The starting design is an antibody Fv modelled against a ferredoxin from Oscillibacter. It sits with both chains on the target, leaning on hydrogen bonds to exposed backbone.

The target sequence: MRHTSLAAPFLWDGANFFQNRRNAMNATVNESCIGCGLCAGNCPEVFSMGDDGFAHGGEVPDGMLDAAQSARDECPVSAISIG

The starting design: VH: EVQLVQSGAEVKKPGASVKVSCKASGYSSRILYVYWVRQAPGQGLEWIGEIIPPLGVANFNEKFKSRATLTVDTSTSTAYLELSSLRSEDTAVYYCARNSASGYWGQGTLVTVSS VL: DIQMTQSPSSLSASVGDRVTITCKASQNIRYILAWFQQKPGKAPKGLIYSASSLQSGVPSRFSGSGSGTDFTLTISSLQPEDFATYYCQQYFLYSTTFGQGTKVEIK

Predicted complex (target, then binder):
């Protein structure tokens, strides 16, 4: 029976559509973040500070990968991943 | 929501030490990242330093590095600034603060150093 | 270390005026700059972070711009509650400095 990485096609068959669009890079900030604000000031196109006092990432626009990677590398607690 | 509540005013003699507390009210212990600033009467804002949890690493304005100690007590969600060898020039309001979309500053702690 | 120079040191303005305050960094700080408002006897209040991002609850008449070394805080239409001292802050890692402040007074 089983075949999917569930409904991966199906997890919605839409998951496969998402796959097709996943050439875009995304930045995520994990729970090690201390809220210093450096990444939002290094690359405001990708990182912002939330009302919770911590940084949040998003999709990396074309042309911003180098800046986003610099923000990642400068995070004092290494809370940022890009992929 | 998070608020930073500081300890009360202090009067000290030259040569003494003072320890100012900054308690984060709210539930997240990660929020203990603050920096410390002071403001002498009629003067601007002067950065003292910061302590980076969980590393415990402190960074200081060189002016204060030999006299200032920064600590964090995670069990009480409280940050501390201790300043030793006080001089009259250390009379100021001391603040803890953090930058964020909400922009949290403590209410300030007046430290008066007089003979 | 990084020096922050604000201009002007003070200014007089009327309600409704457009007010511009500038801040210059001695080296490139990208967008790692904040603006604060302080009224006498009160703690500073955050206005802008990351050079142009408006803090929650701050009126939209406040805006920030600039990057690198040159930054501007603008108040598009000054209100009575805006008479205060304004500070810029660079918060580049391992170093923080404030500008000397700009006092905005009633004309």
């Amino acid at each position: 029976m089983r075949h999917t990485s569930l409904a991966a096609p199906f997890l919605w068959d839409g998951a496969n559509f998402f796959q097709n669009r996943r050439n875009a890079m995304n930045a995520t900030v994990n729970e090690s973040c201390i809220g210093c604000g450096l990444c939002a000031g290094n690359c405001p196109e990708v990182f912002s500070m939330g009302d919770d006092g911590f940084a949040h990432g998003g999709e990396v626009p074309d042309g911003m990968l180098d800046a986003a990677q610099s923000a990642r590398d400068e995070c004092p607690v290494s809370a940022i991943s890009i992929g | 929501e998070v608020q930073l509540v500081q300890s009360g005013a202090e009067v000290k003699k030259p040569g003494a030490s003072v320890k100012v507390s900054c308690k984060a009210s709210g539930y997240s212990s990660r929020i203990l990242y603050v920096y410390w600033v002071r403001q002498a009467p009629g003067q601007g804002l002067e950065w003292i330093g910061e302590i980076i949890p969980p590393l415990g690493v402190a960074n200081f304005n060189e002016k204060f590095k030999s006299r200032a100690t920064l600590t964090v007590d995670t069990s009480t969600s409280t940050a501390y600034l201790e300043l030793s060898s006080l001089r009259s020039e250390d009379t100021a309001v001391y603040y803890c603060a953090r930058n964020s979309a909400s922009g949290y500053w403590g209410q300030g702690t007046l430290v008066t150093v007089s003979s | 270390d990084i020096q922050m120079t604000q201009s002007p040191s003070s200014l007089s303005a009327s309600v409704g005026d457009r007010v511009t305050i500038t801040c210059k960094a001695s080296q490139n700080i990208r967008y790692i700059l904040a603006w604060f408002q302080q009224k006498p006897g009160k703690a500073p209040k955050g206005l802008i972070y990351s050079a142009s991002s408006l803090q929650s609850g701050v009126p939209s008449r406040f805006s920030g711009s600039g990057s690198g070394t040159d930054f501007t805080l603008t108040i598009s239409s000054l209100q009575p509650e805006d008479f205060a001292t304004y500070y810029c802050q660079q918060y580049f890692l391992y170093s923080t400095t404030f500008g000397q402040g700009t006092k905005v007074e009633i004309k």

Binder residues carry H: or L: for the heavy or light chain, and target residues have no prefix. Numbering runs sequentially along each chain. The heavy chain covers the target's loop from Glu31 to Cys36 and the turn from Asp51 to Phe54. The light chain lies along the short helix from Leu38 to Asn42 and reaches Pro44, Met49 and Pro76.

Every structure and outcome here is a computer prediction, with nothing measured at the bench. Each trial makes one or more swaps in the incumbent, the best design so far.

Trial 1 combines H:p.Arg30Lys, H:p.Tyr104Leu and L:p.Ser50Asn, and is predicted to be strongly deleterious. In the incumbent, H:Arg30 hydrogen-bonds to the backbone of Glu31 and Cys33, L:Ser50 does so at Ala40 and Gly41, and H:Tyr104 has no stable contact. Lysine keeps arginine's charge but lacks its broad fan of donors. Still, the variant has no reliable pose, and blame cannot be assigned.

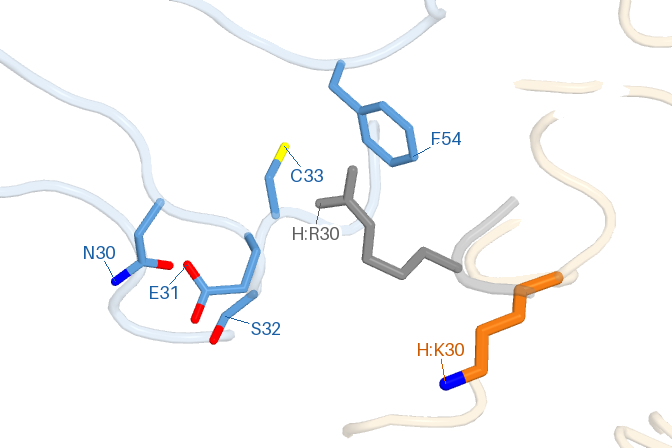
H:p.Arg30Lys near Glu31, Cys33 and Phe54, with the old side chain gray, the new one orange and target residues blue. Here and below, any dashes link polar atoms that lie close in one sampled model; a bond that most other predictions lack is treated as absent in the text.

Trial 2 makes H:p.Ser102Asp, L:p.Tyr31Phe and L:p.Tyr49Phe, a set also predicted to be strongly deleterious. No convincing complex forms. Each swap removes a hydroxyl from a contact residue: H:Ser102 bonds to the backbone of Asp51, L:Tyr49 to that of Met49, and L:Tyr31 rests on Gly41 and Pro44. An aspartate beside Asp51 may add repulsion.

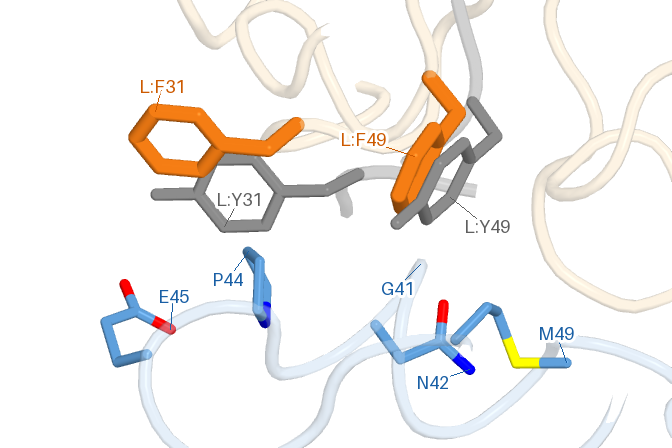
L:p.Tyr31Phe and L:p.Tyr49Phe beside Gly41, Pro44 and Met49.

For H:p.Ser100Lys, L:p.Ile32Thr and L:p.Phe92Glu in trial 3, the prediction is heavily deleterious. H:Ser100 lies against Gly53, L:Ile32 covers Leu38 and Gly41, and L:Phe92 has no lasting contact. The variant cannot be placed with confidence, perhaps because it brings charge and polarity to closely fitting surfaces.

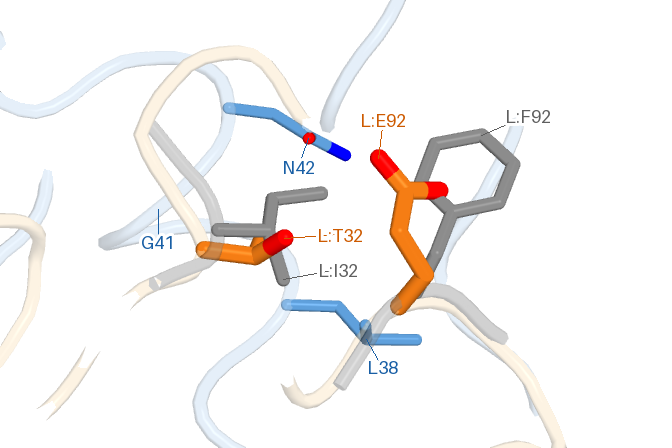
L:p.Ile32Thr and L:p.Phe92Glu near Leu38, Gly41 and Asn42.

Trial 4 tests H:p.Arg30Gly alone, and it is predicted to be severely deleterious. Glycine has no side chain to bond with Glu31 and Cys33 or to lean on Phe54. Since this one swap leaves the pose uncertain, the arginine looks like an anchor.

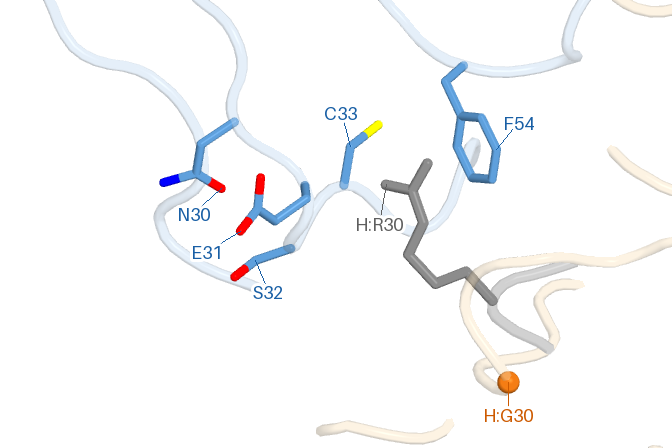
H:p.Arg30Gly beside Glu31, Cys33 and Phe54.

L:p.Tyr31His, in trial 5, is predicted to be deleterious. Histidine keeps the backbone-to-backbone bond with Gly41 and still meets Gly41 and Pro44, while elsewhere H:Ser102 loses its bond to Asp51. The local contacts do not explain the drop, though a smaller, more polar ring may cover proline less well.

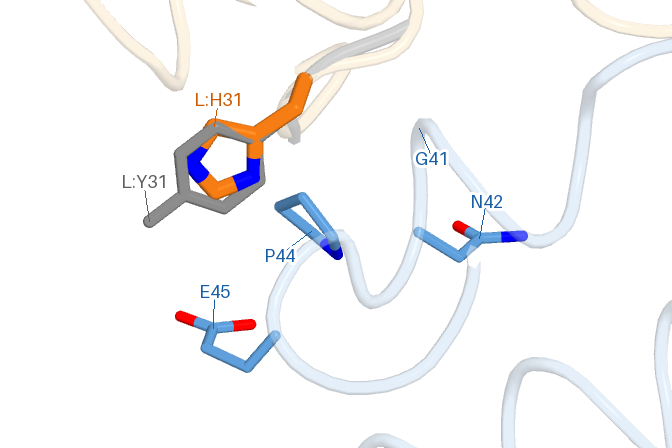
L:p.Tyr31His against Gly41 and Pro44.

Trial 6 brings together H:p.Val34Met, L:p.Tyr31Lys and L:p.Leu93Ile, with a strongly deleterious predicted effect. No dependable pose emerges. Lysine removes the ring over Pro44, and isoleucine reshapes the side chain meeting Leu38 and Pro76. H:Val34 has no stable target contact, but a longer residue could disturb its loop.

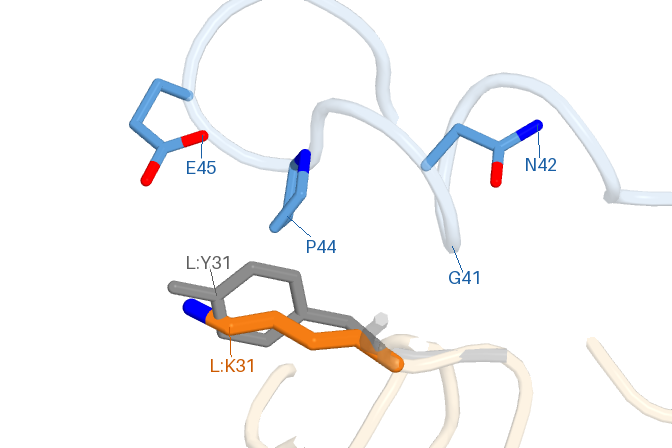
L:p.Tyr31Lys near Gly41 and Pro44.

Trial 7 joins H:p.Leu32Pro, L:p.Tyr31Phe and L:p.Ser53Lys, and is predicted to be beneficial. Two previously idle positions engage: H:Pro32 nestles against Ile34 and Phe54, and L:Lys53 lies along Pro44 while bonding to the backbone of Pro44 and Phe47. Lysine plausibly reaches carbonyls that serine cannot. L:Phe31 keeps the tyrosine's contacts.

These gains appear to outweigh the loss of contacts from H:Arg98 to Ile34, H:Ser100 to Gly53 and H:Ser102 to Asp51. No swap can take sole credit, and all three enter the new incumbent.

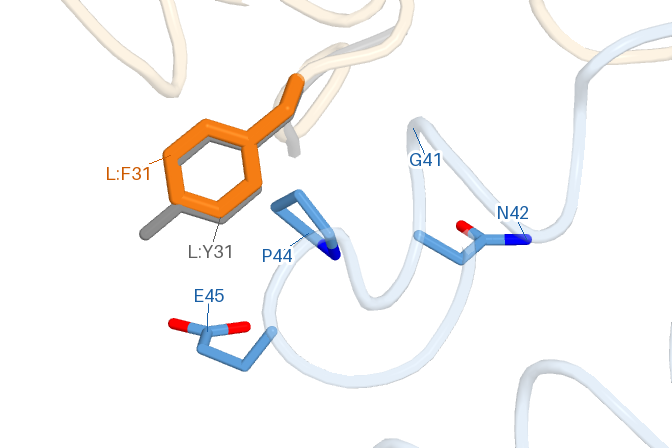
L:p.Tyr31Phe against Gly41 and Pro44.

In trial 8, H:p.Arg30Tyr is predicted to be strongly deleterious. The bonds to Glu31 and Cys33 give way to an unresolved pose. Bulk alone apparently cannot replace a flexible, positively charged donor.

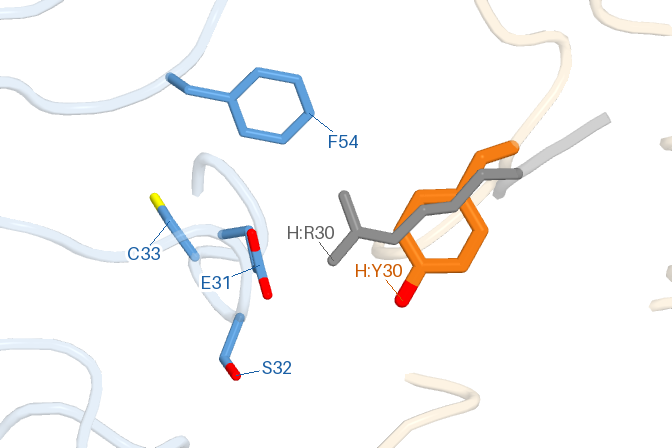
H:p.Arg30Tyr laid onto the incumbent's pose, near Glu31, Cys33 and Phe54.

Trial 9 makes H:p.Pro54Trp, L:p.Ile32Gln and L:p.Tyr49Ala, and the predicted result is sharply deleterious. The variant finds no clear seat. Tryptophan may crowd Ile34 where the compact proline fits, glutamine puts a polar group by Leu38, and alanine is too short to reproduce the tyrosine's hold on Met49.

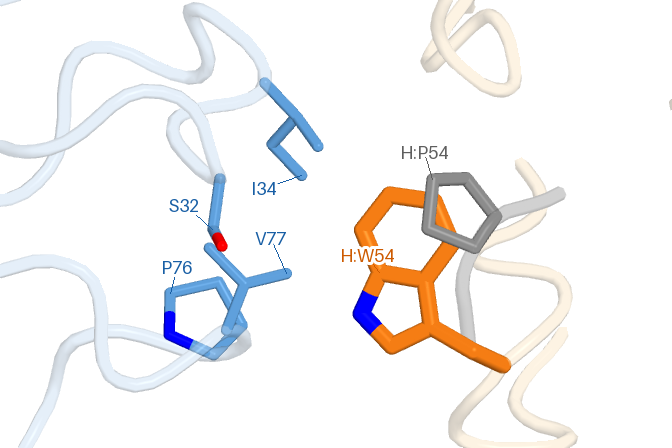
H:p.Pro54Trp near Ile34, Pro76 and Val77.

H:p.Leu55Trp, L:p.Tyr49Pro and L:p.Phe92Ser make up trial 10, which is predicted to be deleterious. H:Trp55 still meets Val77, and L:Ser92 only grazes Leu38, as phenylalanine does. L:Pro49, however, loses Met49, while L:Ser50 and L:Lys53 drop their bonds to Ala40 and Phe47. L:Ile32 gains contacts with Gly41 and Asn42, apparently too little to compensate. The proline is a plausible but unproven cause.

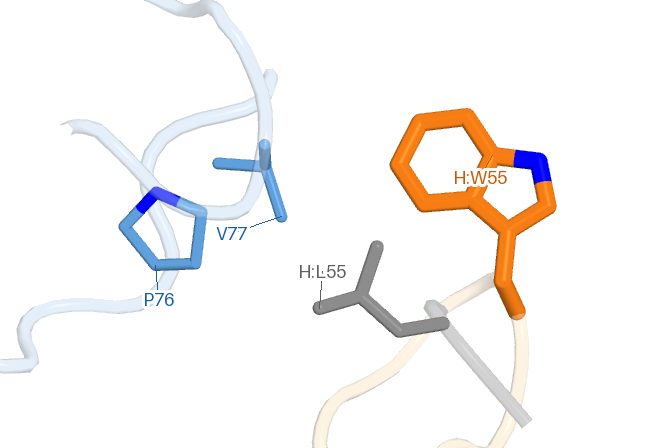
H:p.Leu55Trp beside Pro76 and Val77.

Trial 11, with H:p.Ala101Leu, L:p.Arg30Glu and L:p.Ser56Lys, is predicted to be strongly deleterious. H:Ala101 and L:Ser56 merely brush Gly37 and Asp51, but L:Arg30 bonds to Asn42 and forms a salt bridge with Glu74. Reversing that charge could turn attraction into repulsion, though without a trustworthy pose this remains a guess.

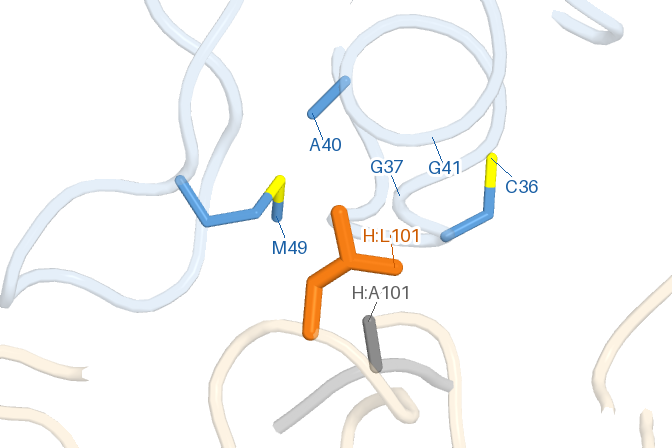
H:p.Ala101Leu near Cys36, Gly37 and Ala40.

The prediction for trial 12, which combines H:p.Arg30Trp, L:p.Ile32Trp and L:p.Ser50His, is severely deleterious. Rings replace the arginine at Glu31 and Cys33, the isoleucine on Leu38 and Gly41, and the serine at Ala40. No credible pose remains, which would fit lost hydrogen bonds, crowding or both.

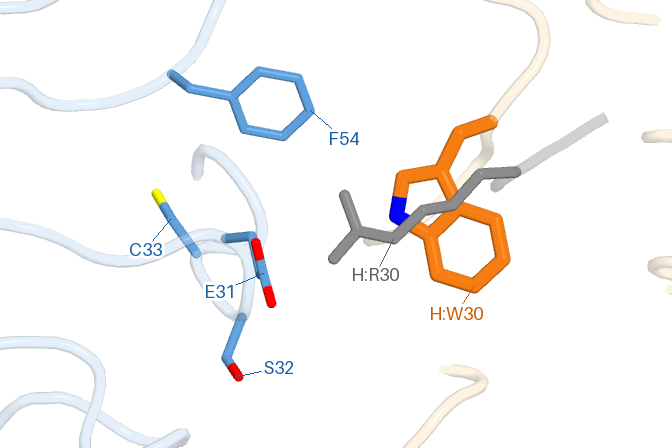
H:p.Arg30Trp laid onto the incumbent's pose, beside Glu31, Cys33 and Phe54.

Trial 13 makes H:p.Asn99Thr, and it is predicted to be neutral. Asparagine bonds to the backbone of Gly53, whereas threonine bonds to that of Gly35 and touches Gly35 and Cys36. This looks like an even trade, and the incumbent stays.

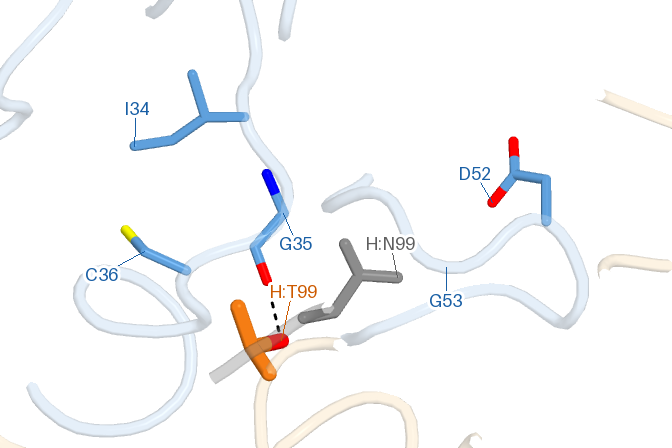
H:p.Asn99Thr among Gly35, Cys36 and Gly53.

L:p.Ser50Lys, the only swap in trial 14, is predicted to be strongly deleterious. Serine bonds to the backbone of Ala40 at short range, and with lysine the complex has no well-defined pose. The site probably lacks room, consistent with the earlier sets containing asparagine or histidine here.

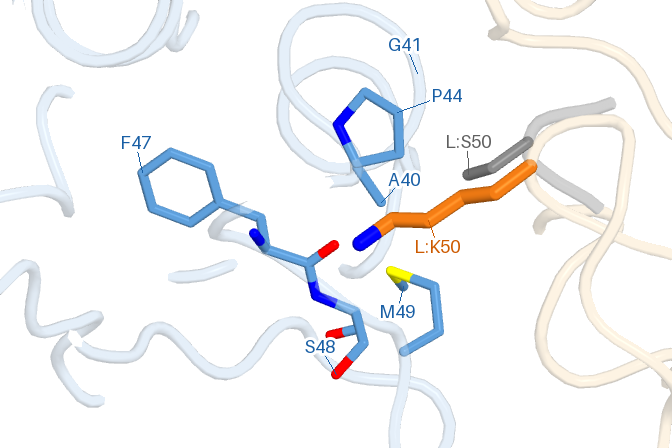
L:p.Ser50Lys laid onto the incumbent's pose, near Ala40, Gly41 and Met49.

In trial 15, H:p.Ile31Leu is predicted to be beneficial. Neither side chain holds a stable target contact in this setting. Nearby, H:Tyr27 gains a bond to the backbone of Asp52 and H:Arg30 loses its bond to Glu31. The benefit is probably indirect, perhaps from how the loop settles. Leucine joins the incumbent.

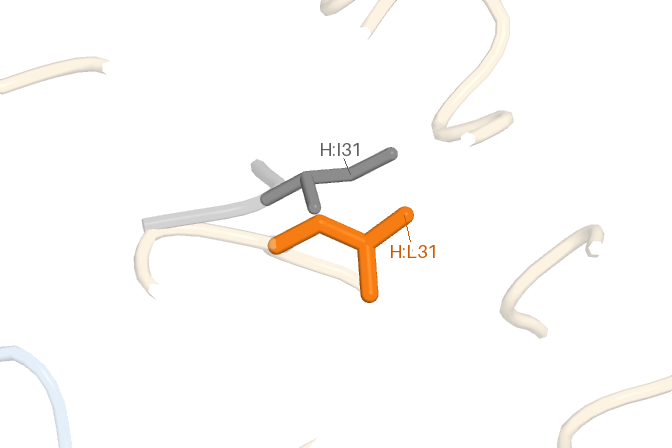
H:p.Ile31Leu, with no target residue close enough to be drawn.

Trial 16 tests H:p.Asn99Gly, which is predicted to be neutral. The asparagine now bonds to the backbone of Gly35 and Gly53, while glycine only skims Gly35. L:Tyr49 picks up Ser48, and H:Tyr27 lets go of Asp52. As with threonine, the asparagine seems dispensable, but the incumbent is unchanged.

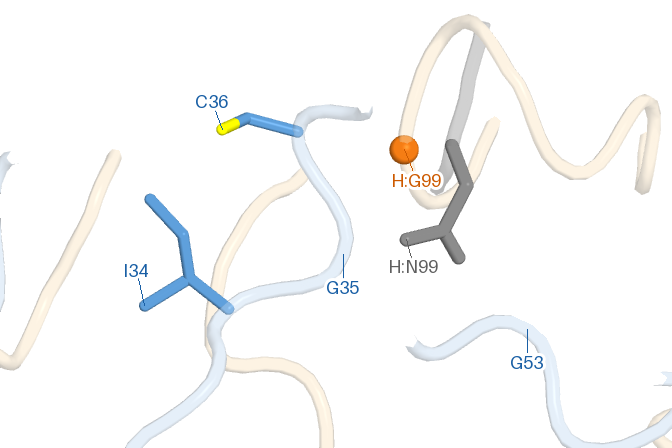
H:p.Asn99Gly near Gly35, Cys36 and Gly53.

Trial 17 combines H:p.Gly56Asp, H:p.Asn99Gly and L:p.Phe31Tyr, for a neutral predicted effect. H:Asp56 stays clear of the target, like the glycine it replaces, and L:Tyr31 matches phenylalanine's contacts. The bonds from H:Asn99 and H:Tyr27 disappear, seemingly offset by H:Ser100 meeting Cys36, H:Tyr104 meeting Gly53 and L:Tyr49 meeting Ser48. Nothing is carried forward.

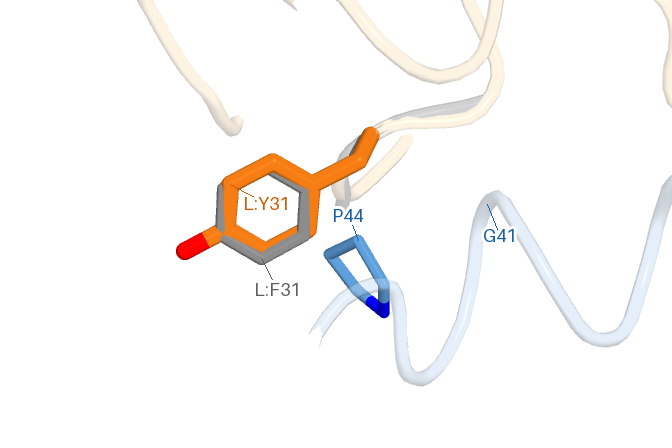
L:p.Phe31Tyr against Gly41 and Pro44.

Trial 18 combines H:p.Val34Ala, H:p.Asn99Gly and L:p.Phe31Tyr, and is predicted to be beneficial. H:Gly99 again only skims Gly35, L:Tyr31 keeps the ring's contacts, and H:Ala34, like valine, makes no stable contact. Yet H:Arg30 gains packing against Glu31 and a bond to the backbone of Cys33, H:Pro32 shifts from Ile34 to Gly53, and H:Tyr27 releases Asp52. The smaller alanine may let its loop reseat, but it is never tested alone. All three swaps are kept.

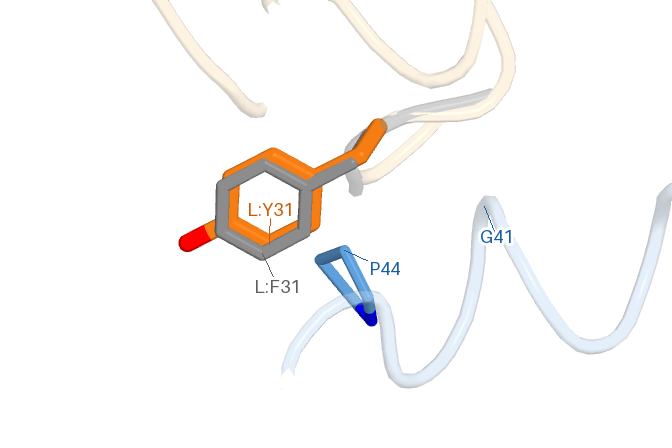
L:p.Phe31Tyr beside Gly41 and Pro44.

This variant is the best design overall, with a confidently modelled interface and a large predicted gain over the start. It carries H:p.Ile31Leu, H:p.Leu32Pro, H:p.Val34Ala, H:p.Asn99Gly and L:p.Ser53Lys, with L:Tyr31 back as it began.

The final design: VH: EVQLVQSGAEVKKPGASVKVSCKASGYSSRLPYAYWVRQAPGQGLEWIGEIIPPLGVANFNEKFKSRATLTVDTSTSTAYLELSSLRSEDTAVYYCARGSASGYWGQGTLVTVSS VL: DIQMTQSPSSLSASVGDRVTITCKASQNIRYILAWFQQKPGKAPKGLIYSASKLQSGVPSRFSGSGSGTDFTLTISSLQPEDFATYYCQQYFLYSTTFGQGTKVEIK

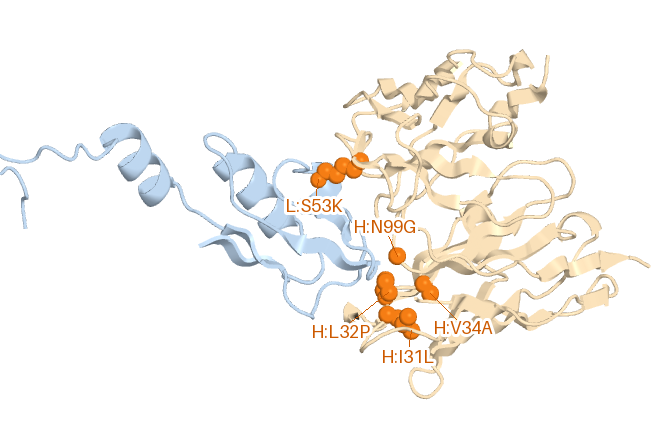
The whole final complex, with the target pale blue, the binder pale orange and side chains that differ from the start as orange spheres.

The predictions favor a binder that offers hydrogen bonds to this target's exposed backbone and fits closely around its nonpolar patches. The clearest preferences are arginine at H:30, reaching Cys33 and resting on Glu31 and Phe54, and a small serine at L:50, bonding to Ala40. At L:31, tyrosine or phenylalanine suits Gly41 and Pro44.

With less direct evidence, they favor a long donor, lysine, at L:53 for Pro44 and Phe47, tyrosine at L:49 for Met49, and arginine at L:30 by Asn42. H:Tyr33, H:Ser100 and H:Tyr104 add bonds to the backbone of Ile34, Gly35, Cys36 and Asp51. Nonpolar side chains complete the fit: H:Pro32 on Phe54, H:Ile52 and H:Pro54 on Ile34, H:Leu55 on Pro76 and Val77, and L:Ile32 and L:Leu93 on Leu38. Just behind the interface, leucine is preferred at H:31 and alanine may help at H:34, while H:99 accepts asparagine, threonine or glycine.

The predictions argue against replacing H:Arg30, enlarging L:Ser50, or putting histidine at L:31. More tentatively, since these swaps come only in groups, they discourage polar or oversized residues at L:32, removing the tyrosine at L:49, and placing acidic side chains beside Asp51 or Glu74.